# Fitting a nanobody to a cupin surface

How does a binder hold a surface where opposite charges sit among hydrocarbon side chains and backbone groups? This site on a cupin type-2 domain-containing protein from Sphingomonadales spreads that mixture across strands, loops and a stretch of helix. Covering hydrocarbon is generally favorable, but a polar group stripped of water needs a new partner.

Target sequence: MTPELAKLIENIDSRRPLIADDQVGECHADIINNHREIYRNRNEKLGIDFSVDVLDFPAVQAFDARVVRIAPGCNNELHKHAHESLFIVMRGEAEVRIGNATIGLKPGEVAFVPRWVFHQSRNVSETEDLTILALTDFGLTSAVLGDYDKRTRLAANGADAMATGA

Starting nanobody (VHH) sequence: QLQLVESGGGLVQAGGSLRLSCTASGRTWTMGWFRQGPGKEREFVARIFVYSGITYYADSVKGRFTISRDNAKNTLYLQMNSLKSEDTAVYYCAAESLDFTEDSENYDSWGKGTRVTVSS

Computed backbone of the complex, before any changes:
């Protein structure tokens, strides 16, 4: 067994412990009133105005559950990453670009984003916040690849002329 | 490659109006107008999110300029009213293509520009 393979197996095992019934910890979250923000970005020229909160579960290993809030008439950043995502609209209405496809999402509807496919979500309301529950396997992929999340966001740096507004 | 062709530029007196057009050769995700005045850097004017229709304007043109799009013609418009000498510039259409190639480096496209001159 190579040292690299042994390390990967150890990391996987450490993320898949046996959880005793008395060691589960908190298992409930209120996604509407979640207050632990991990990321925010605003750029008016790019139409970017959103925040990301995380749902904290002490026993979580492979999942990464996030609440994304996008301001009226705005979008998040165009990006792609190693983790797959399910986007579940909790409040408001979304228009989501996934590769070369576009889809509209109402509350309760779900979009799937494959690994390494460009995507961006837009709030189509000019008056109400959009709230998306993003369920991903970032807990697993980051164990293998490191914390890559910020490095994959194209529009955050104003790199493209259309996205940057000059 | 997404192609963008602007038209409608010309000479107009201050207080007048012009309508710029930009026709796109393919599907777009975001479209917008930028301008570059003499001796100045290129600056943002307006953008539209193609499918939602939501618009955003630079402060210098709010209330005077209107961006719009005709989906059937795949054409972007900029209605410019109450023109000022400061609006003299080359106006560029820009767009993000919805139809990426595998290369992806061409997801931004620009037109060649159309000149607007506002005489006092």
């Amino acid at each position: 067994m190579t040292p690299e393979l042994a390390k990967l197996i150890e990391n996987i095992d450490s993320r898949r412990p046996l959880i005793a019934d008395d060691q589960v910890g908190e298992c409930h979250a209120d996604i509407i009133n979640n207050h632990r923000e991990i990321y925010r970005n605003r750029n008016e020229k790019l139409g970017i105005d959103f925040s990301v909160d995380v749902l904290d579960f002490p026993a979580v290993q492979a999942f990464d559950a996030r609440v994304v809030r996008i301001a009226p008439g705005c979008n998040n950043e165009l990006h792609k990453h190693a983790h797959e995502s399910l986007f579940i609209v909790m409040r408001g209405e979304a228009e989501v670009r996934i590769g070369n496809a576009t889809i509209g999402l109402k509350p309760g509807e779900v979009a799937f984003v494959p690994r390494w496919v460009f995507h961006q979500s837009r709030n189509v309301s000019e008056t109400e916040d959009l709230t998306i529950l993003a369920l991903t396997d970032f807990g697993l992929t980051s164990a293998v690849l490191g914390d890559y999340d910020k490095r994959t966001r194209l529009a955050a740096n104003g790199a493209d002329a259309m996205a940057t507004g000059a | 490659q997404l192609q963008l062709v602007e038209s409608g530029g010309g000479l107009v007196q201050a207080g007048g109006s012009l309508r710029l057009s930009c026709t796109a050769s393919g599907r777009t995700w975001t479209m917008g107008w930028f301008r570059q005045g003499p001796g100045k850097e290129r600056e943002f004017v307006a953008r539209i999110f193609v499918y939602s229709g939501i618009t955003y304007y630079a402060d210098s043109v709010k209330g005077r300029f209107t961006i719009s799009r005709d989906n059937a013609k795949n054409t972007l418009y900029l209605q410019m009213n109450s023109l000022k000498s400061e609006d003299t510039a080359v106006y560029y259409c820009a767009a993000e293509s919805l139809d990426f190639t595998e290369d992806s480096e061409n997801y931004d496209s620009w037109g060649k520009g159309t000149r607007v001159t506002v005489s006092s």

Every structure and binding effect here is predicted by computation, and none has been measured at the bench. In this ranked series, each candidate is built on and compared with the baseline, the best design so far. Numbering runs sequentially along each chain, without an antibody scheme. Residues belong to the binder unless marked as the target's.

## A95S+S97N

What follows when two small side chains become more polar?

Prediction: A95S+S97N is expected to hurt greatly. In the baseline, A95 only grazes target M162, while the backbone of S97 hydrogen-bonds to target R97. The candidate has no reliable modelled pose. Asparagine offers the same backbone groups, so the old contacts do not explain the loss.

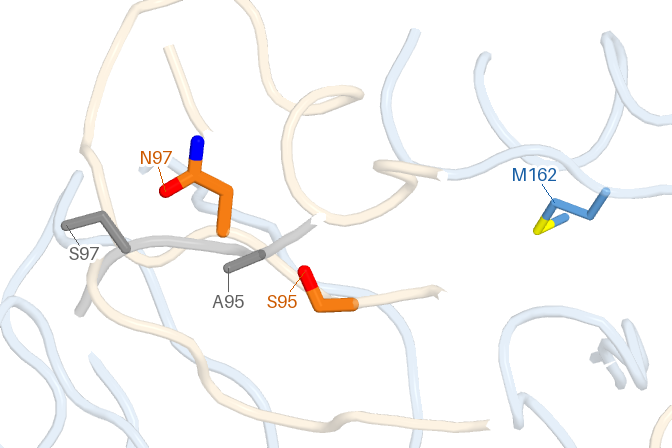
A95S+S97N and target M162, with old side chains gray, new ones orange and target residues blue. In every panel, a dashed line is a polar contact in that particular model; a bond that most other predictions lack is treated as absent in the text.

## F49G+Y51A

What does removing two aromatic rings do?

Prediction: F49G+Y51A is predicted to be very harmful. F49 rests against target C74, N75 and R122, and Y51 against target E95 and T102. Without the rings, no dependable placement emerges. Lost packing is a likely cause, though the two contributions cannot be separated.

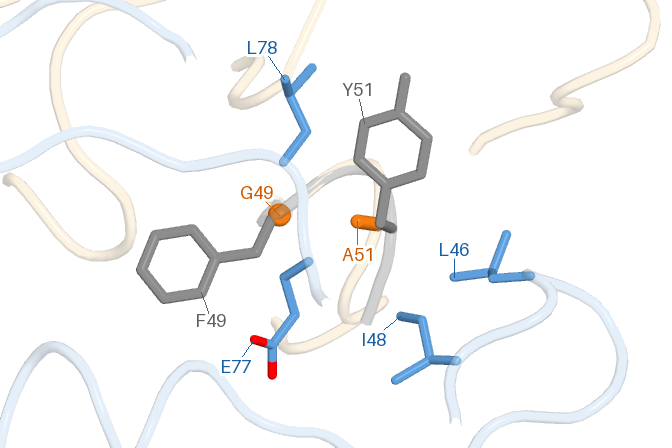
F49G+Y51A with target L46, I48, E77 and L78, the old binder overlaid on the new pose.

## Y51S+I54S

How do two serines compare with a ring and a branched hydrocarbon?

Prediction: Y51S+I54S is expected to help, and it becomes the baseline. Y51 packs against target E95 and T102, whereas S51 hydrogen-bonds to that glutamate. I54 lies against target G73, V124 and E126, whereas S54 hydrogen-bonds to the target's G73 backbone and E126. Small hydroxyl side chains plausibly suit this acidic patch.

The pose also shifts, bringing N106 against target L46 and giving up contacts with target M162 and N100, so the gain may not be purely local.

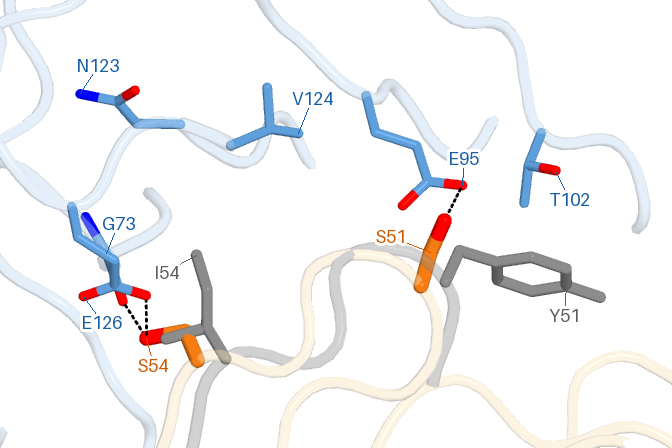
Y51S+I54S with target G73, E95, T102, V124 and E126.

## E96D+L98E

Suppose one acid is shortened and another added nearby: what happens?

Prediction: Substantial harm is expected from E96D+L98E. In the baseline, E96 forms a salt bridge with target R97, and L98 packs against target R97 and T102. The candidate cannot be placed reliably. Extra negative charge near an arginine apparently does not compensate for altered reach and packing.

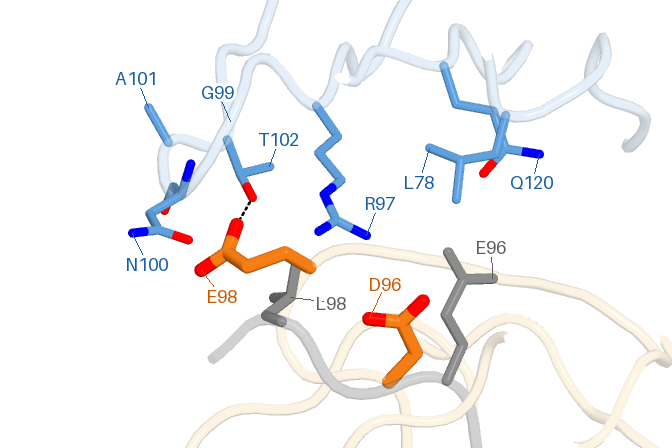
E96D+L98E with target R97, N100 and T102.

## Y56V+E96M

What if two polar side chains turn nonpolar?

Prediction: Y56V+E96M is predicted to be harmful. Y56 packs against and hydrogen-bonds to target E44, while V56 merely brushes target G73. M96 loses the salt bridge to target R97 and only skims target L46, Q120 and R122. The binder shifts, gaining some contacts but losing the S54 bond to target G73. Neither new side chain seems to find a snug place.

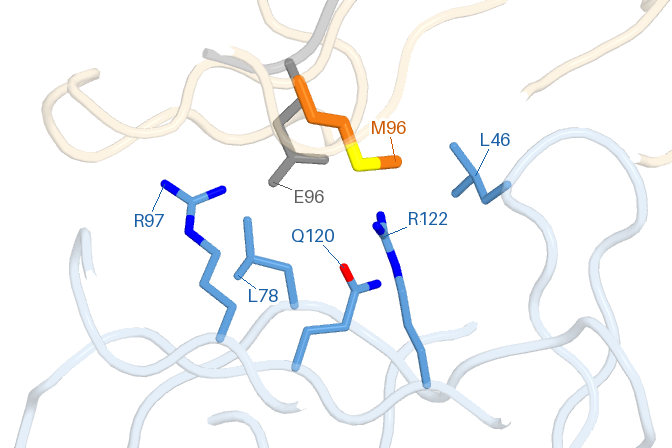
E96M with target L46, R97, Q120 and R122.

## R27T+W29A

How does the first binding loop respond to smaller residues?

Prediction: R27T+W29A is expected to hurt badly. R27 hydrogen-bonds to the backbone of target N100. W29 spreads across target E95, R97, T102 and R122, and hydrogen-bonds to target Q120 and, through its backbone, target R122. No convincing pose remains, probably in part because alanine cannot cover so broad a surface.

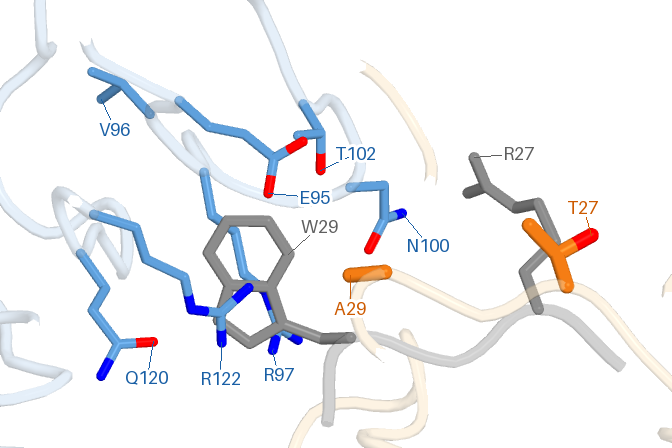
R27T+W29A with target E95, R97, N100, Q120 and R122.

## W29F+F49N

What comes of a smaller ring at 29 and an amide at 49?

Prediction: W29F+F49N is predicted to do considerable harm. Both original rings lean on target R122, and the candidate has no trustworthy placement. Phenylalanine lacks tryptophan's breadth and ring NH, while asparagine offers little nonpolar surface. Either change could be responsible.

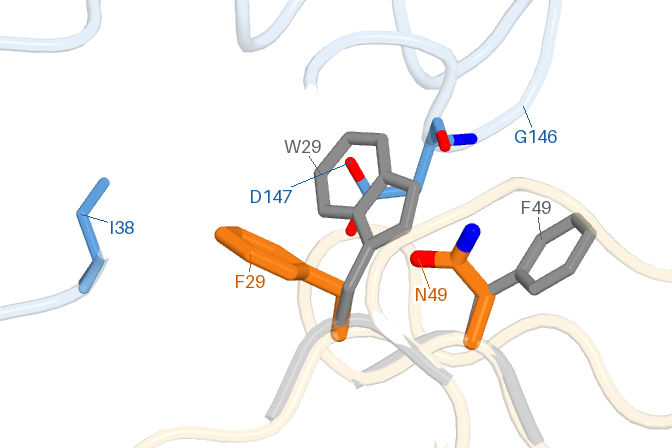
W29F+F49N with target I38, G146 and D147, the old binder overlaid on the new pose.

## S51V+S54T

What happens when both serines become branched residues?

Prediction: S51V+S54T is predicted to be helpful and is carried forward as the baseline. V51 packs against target E95 in place of a hydrogen bond. T54 trades serine's bonds for one to the backbone of target V124, and packs against target V124 and E126. Compact branches may fill the space better while keeping a hydroxyl at 54.

Elsewhere, W29, F34 and F44 gain packing against target V96, K45 and E44, respectively. Y56 leaves target E44, and F49 leaves target N75.

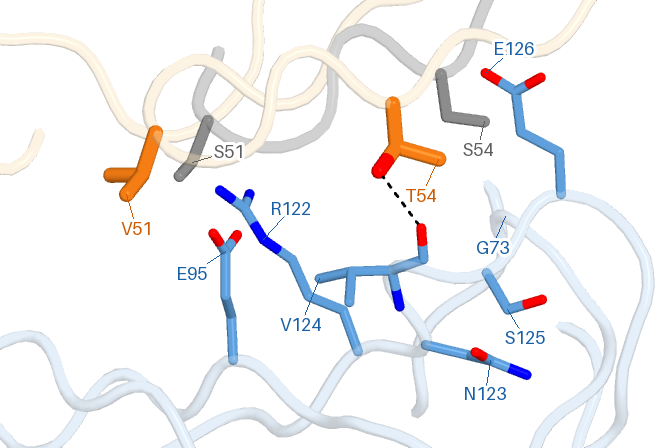
S51V+S54T with target G73, E95, V124 and E126.

## S104G+N106H

What do glycine and histidine do at two lightly engaged positions?

Prediction: S104G+N106H is expected to hurt markedly. Position 104 swaps a glancing contact with target L78 for one with target F118. H106 packs against target L78, which N106 only brushes. However, R27 loses its bond to target N100, and W29 and L98 lose some packing. A more flexible or rearranged loop may pass the disturbance along.

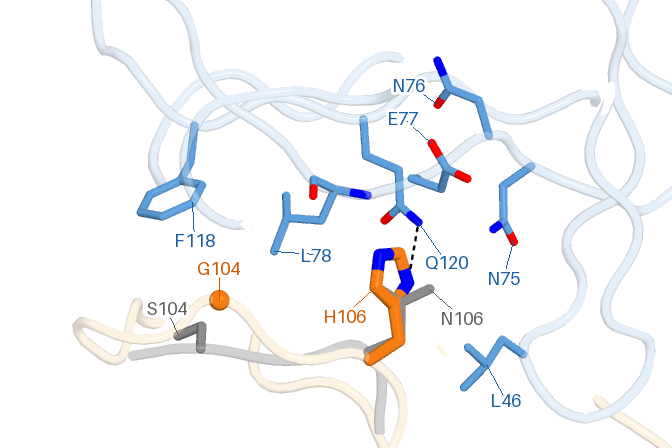
S104G+N106H with target L46, L78, F118 and Q120.

## Y56R+S97Y

How does the interface take a new positive charge and a new ring?

Prediction: Y56R+S97Y is predicted to be highly harmful. Y56 lies against target G73 and C74. R56 keeps the former contact, hydrogen-bonds to the backbone of target P72 and forms a salt bridge with target E126. But Y97 loses serine's backbone bond to target R97, and the pose shifts, costing F44, R47 and F49 packing contacts. The new pairings apparently cannot repay that disruption.

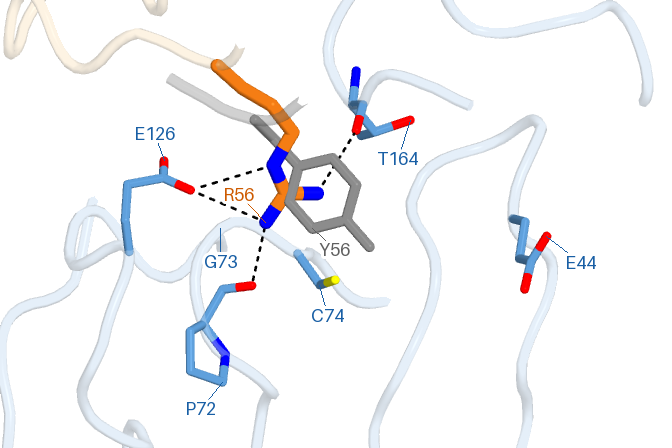
Y56R with target P72, G73, C74 and E126.

## F49N+T54I

What if position 49 gains polarity while 54 loses it?

Prediction: F49N+T54I is expected to hurt severely. The mutations remove a ring resting on target G73, C74 and R122, along with the threonine bonded to the backbone of target V124. The resulting pose is uncertain. Both losses could matter.

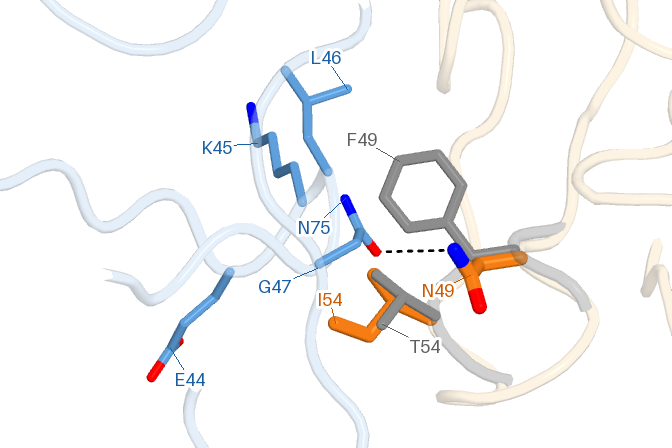
F49N+T54I with target E44, K45, L46 and N75, the old binder overlaid on the new pose.

## R47K+V51L

What follows from two swaps that preserve chemical class?

Prediction: R47K+V51L is predicted to be very harmful. K47 keeps the hydrogen bond to the backbone of target G73 but loses arginine's packing against target G47. L51 still meets target E95. Contacts around target V124 rearrange, while F44 leaves target E44 and F49 leaves target C74. Shape may matter, though these modest changes hardly explain so large an effect.

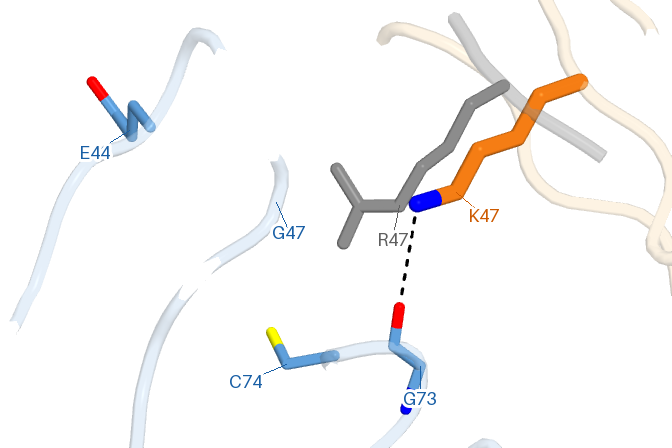
R47K with target E44, G47, G73 and C74.

## F49G+F100I

How do glycine and isoleucine fare in place of two phenylalanines?

Prediction: F49G+F100I is expected to hurt a great deal. I100 retains contacts with target N100 and F118 and adds target L78 and G99. G49, however, gives up the ring's packing and scarcely reaches target R122, while R27 and W29 lose hydrogen bonds. The missing ring at 49 seems the likelier cause.

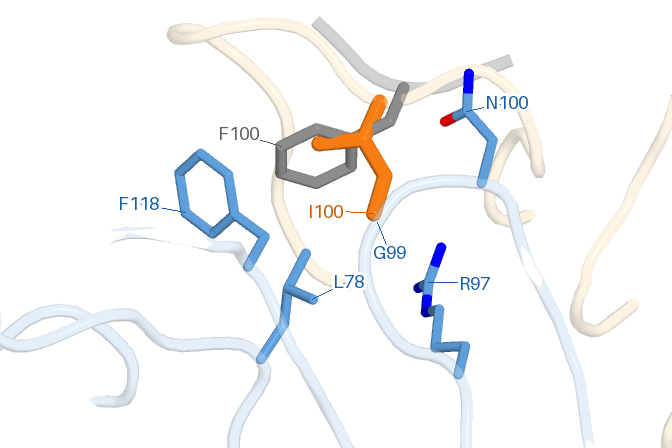
F100I with target L78, G99, N100 and F118.

## F49S+E96R

What results from pairing a small hydroxyl with a charge reversal?

Prediction: Serious harm is predicted for F49S+E96R. Serine cannot span target G73, C74 and R122 as F49 does, and R96 would bring a like charge toward target R97, the salt-bridge partner of E96. With no reliable pose, both explanations remain inferences.

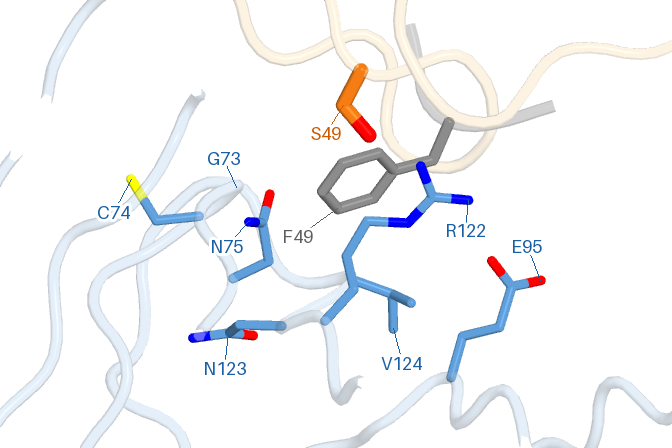
F49S with target G73, C74 and R122.

## W29Q+S52R

What do flexible polar side chains bring to positions 29 and 52?

Prediction: W29Q+S52R is expected to hurt heavily. W29 lies across the target's strands, while S52 touches target V124 and bonds through its backbone to target E95. The candidate finds no dependable placement. Glutamine can hydrogen-bond but lacks a broad ring, and arginine may crowd serine's space.

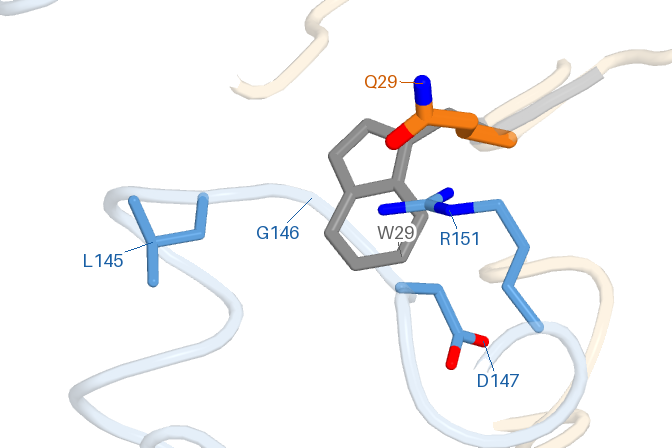
W29Q with target L145, G146, D147 and R151, the old binder overlaid on the new pose.

## Y56L+D99T

What changes when leucine replaces a ring and threonine an acid?

Prediction: Y56L+D99T is predicted to be strongly harmful. Y56's packing against target G73 and C74 dwindles to faint contacts with target G47 and G73. Position 99 only grazes target R97 and N100 either way. R27, R47 and F49 also lose contacts, suggesting that the tyrosine may help seat the binder.

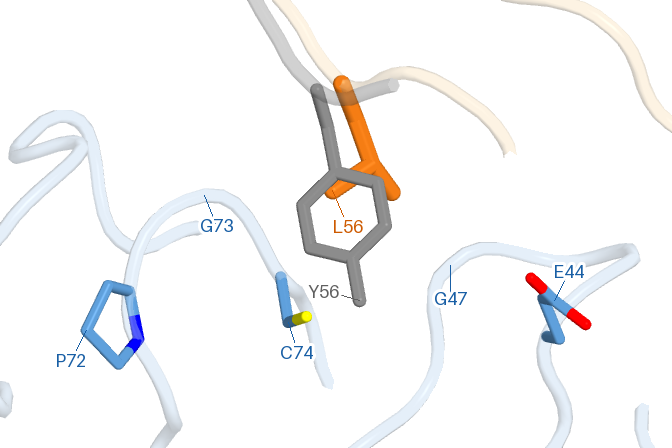
Y56L with target G47, G73 and C74.

## E102V+N106D

What happens when a negative charge moves along the third binding loop?

Prediction: E102V+N106D is expected to help, giving a new baseline. E102 only brushes target F118, and V102 has no lasting contact. D106 replaces asparagine's faint contacts with a salt bridge to target K45. Y107 also packs against that lysine and hydrogen-bonds to its backbone, while T101 meets target L78.

Pairing an acid with the target's helix plausibly drives the gain, although neither mutation is tested alone. The salt bridge from E96 to target R97 disappears, so it seems dispensable here.

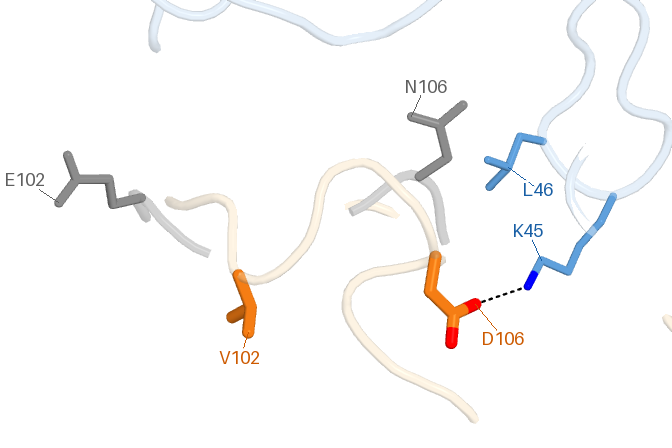
E102V+N106D with target K45 and L46, the old binder overlaid on the new pose.

## R27T+L98K

What if a positive charge moves from the first binding loop to the third?

Prediction: R27T+L98K is expected to hurt sharply. T27 loses the bond to the backbone of target N100 and finds no steady partner. K98 makes a backbone bond to target R97 but gives up leucine's packing against target R97 and T102. E96 gains a salt bridge to target R122, yet T101 loses its contacts with target L78 and R97. Shorter reach at 27 and charge repulsion at 98 may both contribute.

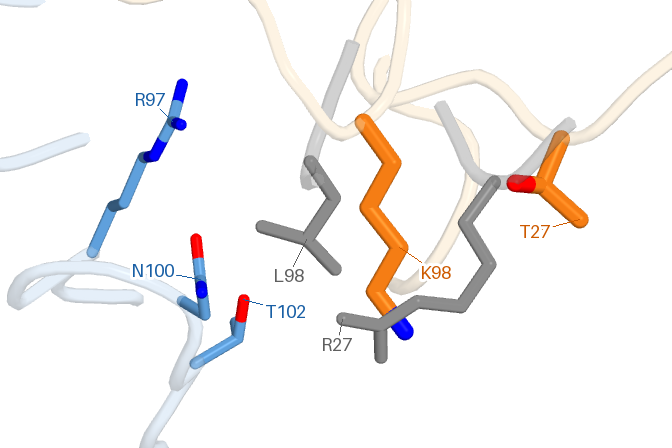
R27T+L98K with target R97, N100 and T102.

## Y51V+I54T+E102V+N106D

Which candidate ranks highest overall? It is the one that differs from the start by Y51V+I54T+E102V+N106D, and it is predicted to be a far better binder than that design.

Final sequence: QLQLVESGGGLVQAGGSLRLSCTASGRTWTMGWFRQGPGKEREFVARIFVVSGTTYYADSVKGRFTISRDNAKNTLYLQMNSLKSEDTAVYYCAAESLDFTVDSEDYDSWGKGTRVTVSS

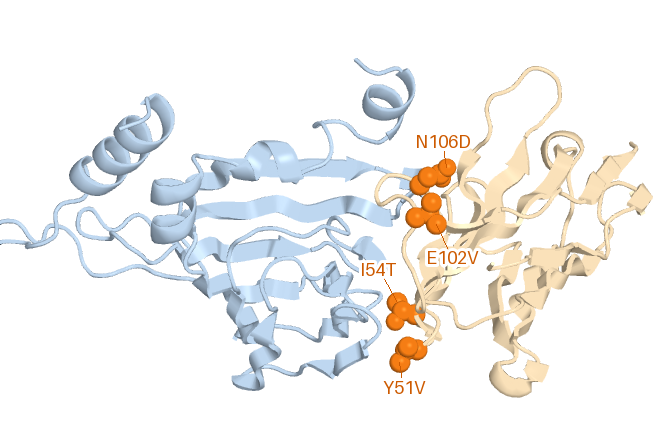
The whole final complex, with the target pale blue, the binder pale orange and side chains that differ from the start as orange spheres.

## What does this target want from a binder?

The predictions favor an aromatic center, with W29 across the target's strands, F49 against target G73, C74 and R122, and Y56 alongside. Nearby, they favor the reach of R27 and R47 toward the target's backbone, a small S97 bonded to target R97, and nonpolar L98 against target R97 and T102.

Around that center, they favor compact valine at 51 against target E95, a small hydroxyl side chain at 54 near target V124 and E126, and an acid at 106 facing target K45. Because the mutations come in pairs, these individual preferences are inferences.

The predictions disfavor shrinking the central rings, charging position 98, or accepting a new local contact at the expense of established packing and backbone hydrogen bonds. Even conservative swaps need checking against the whole interface.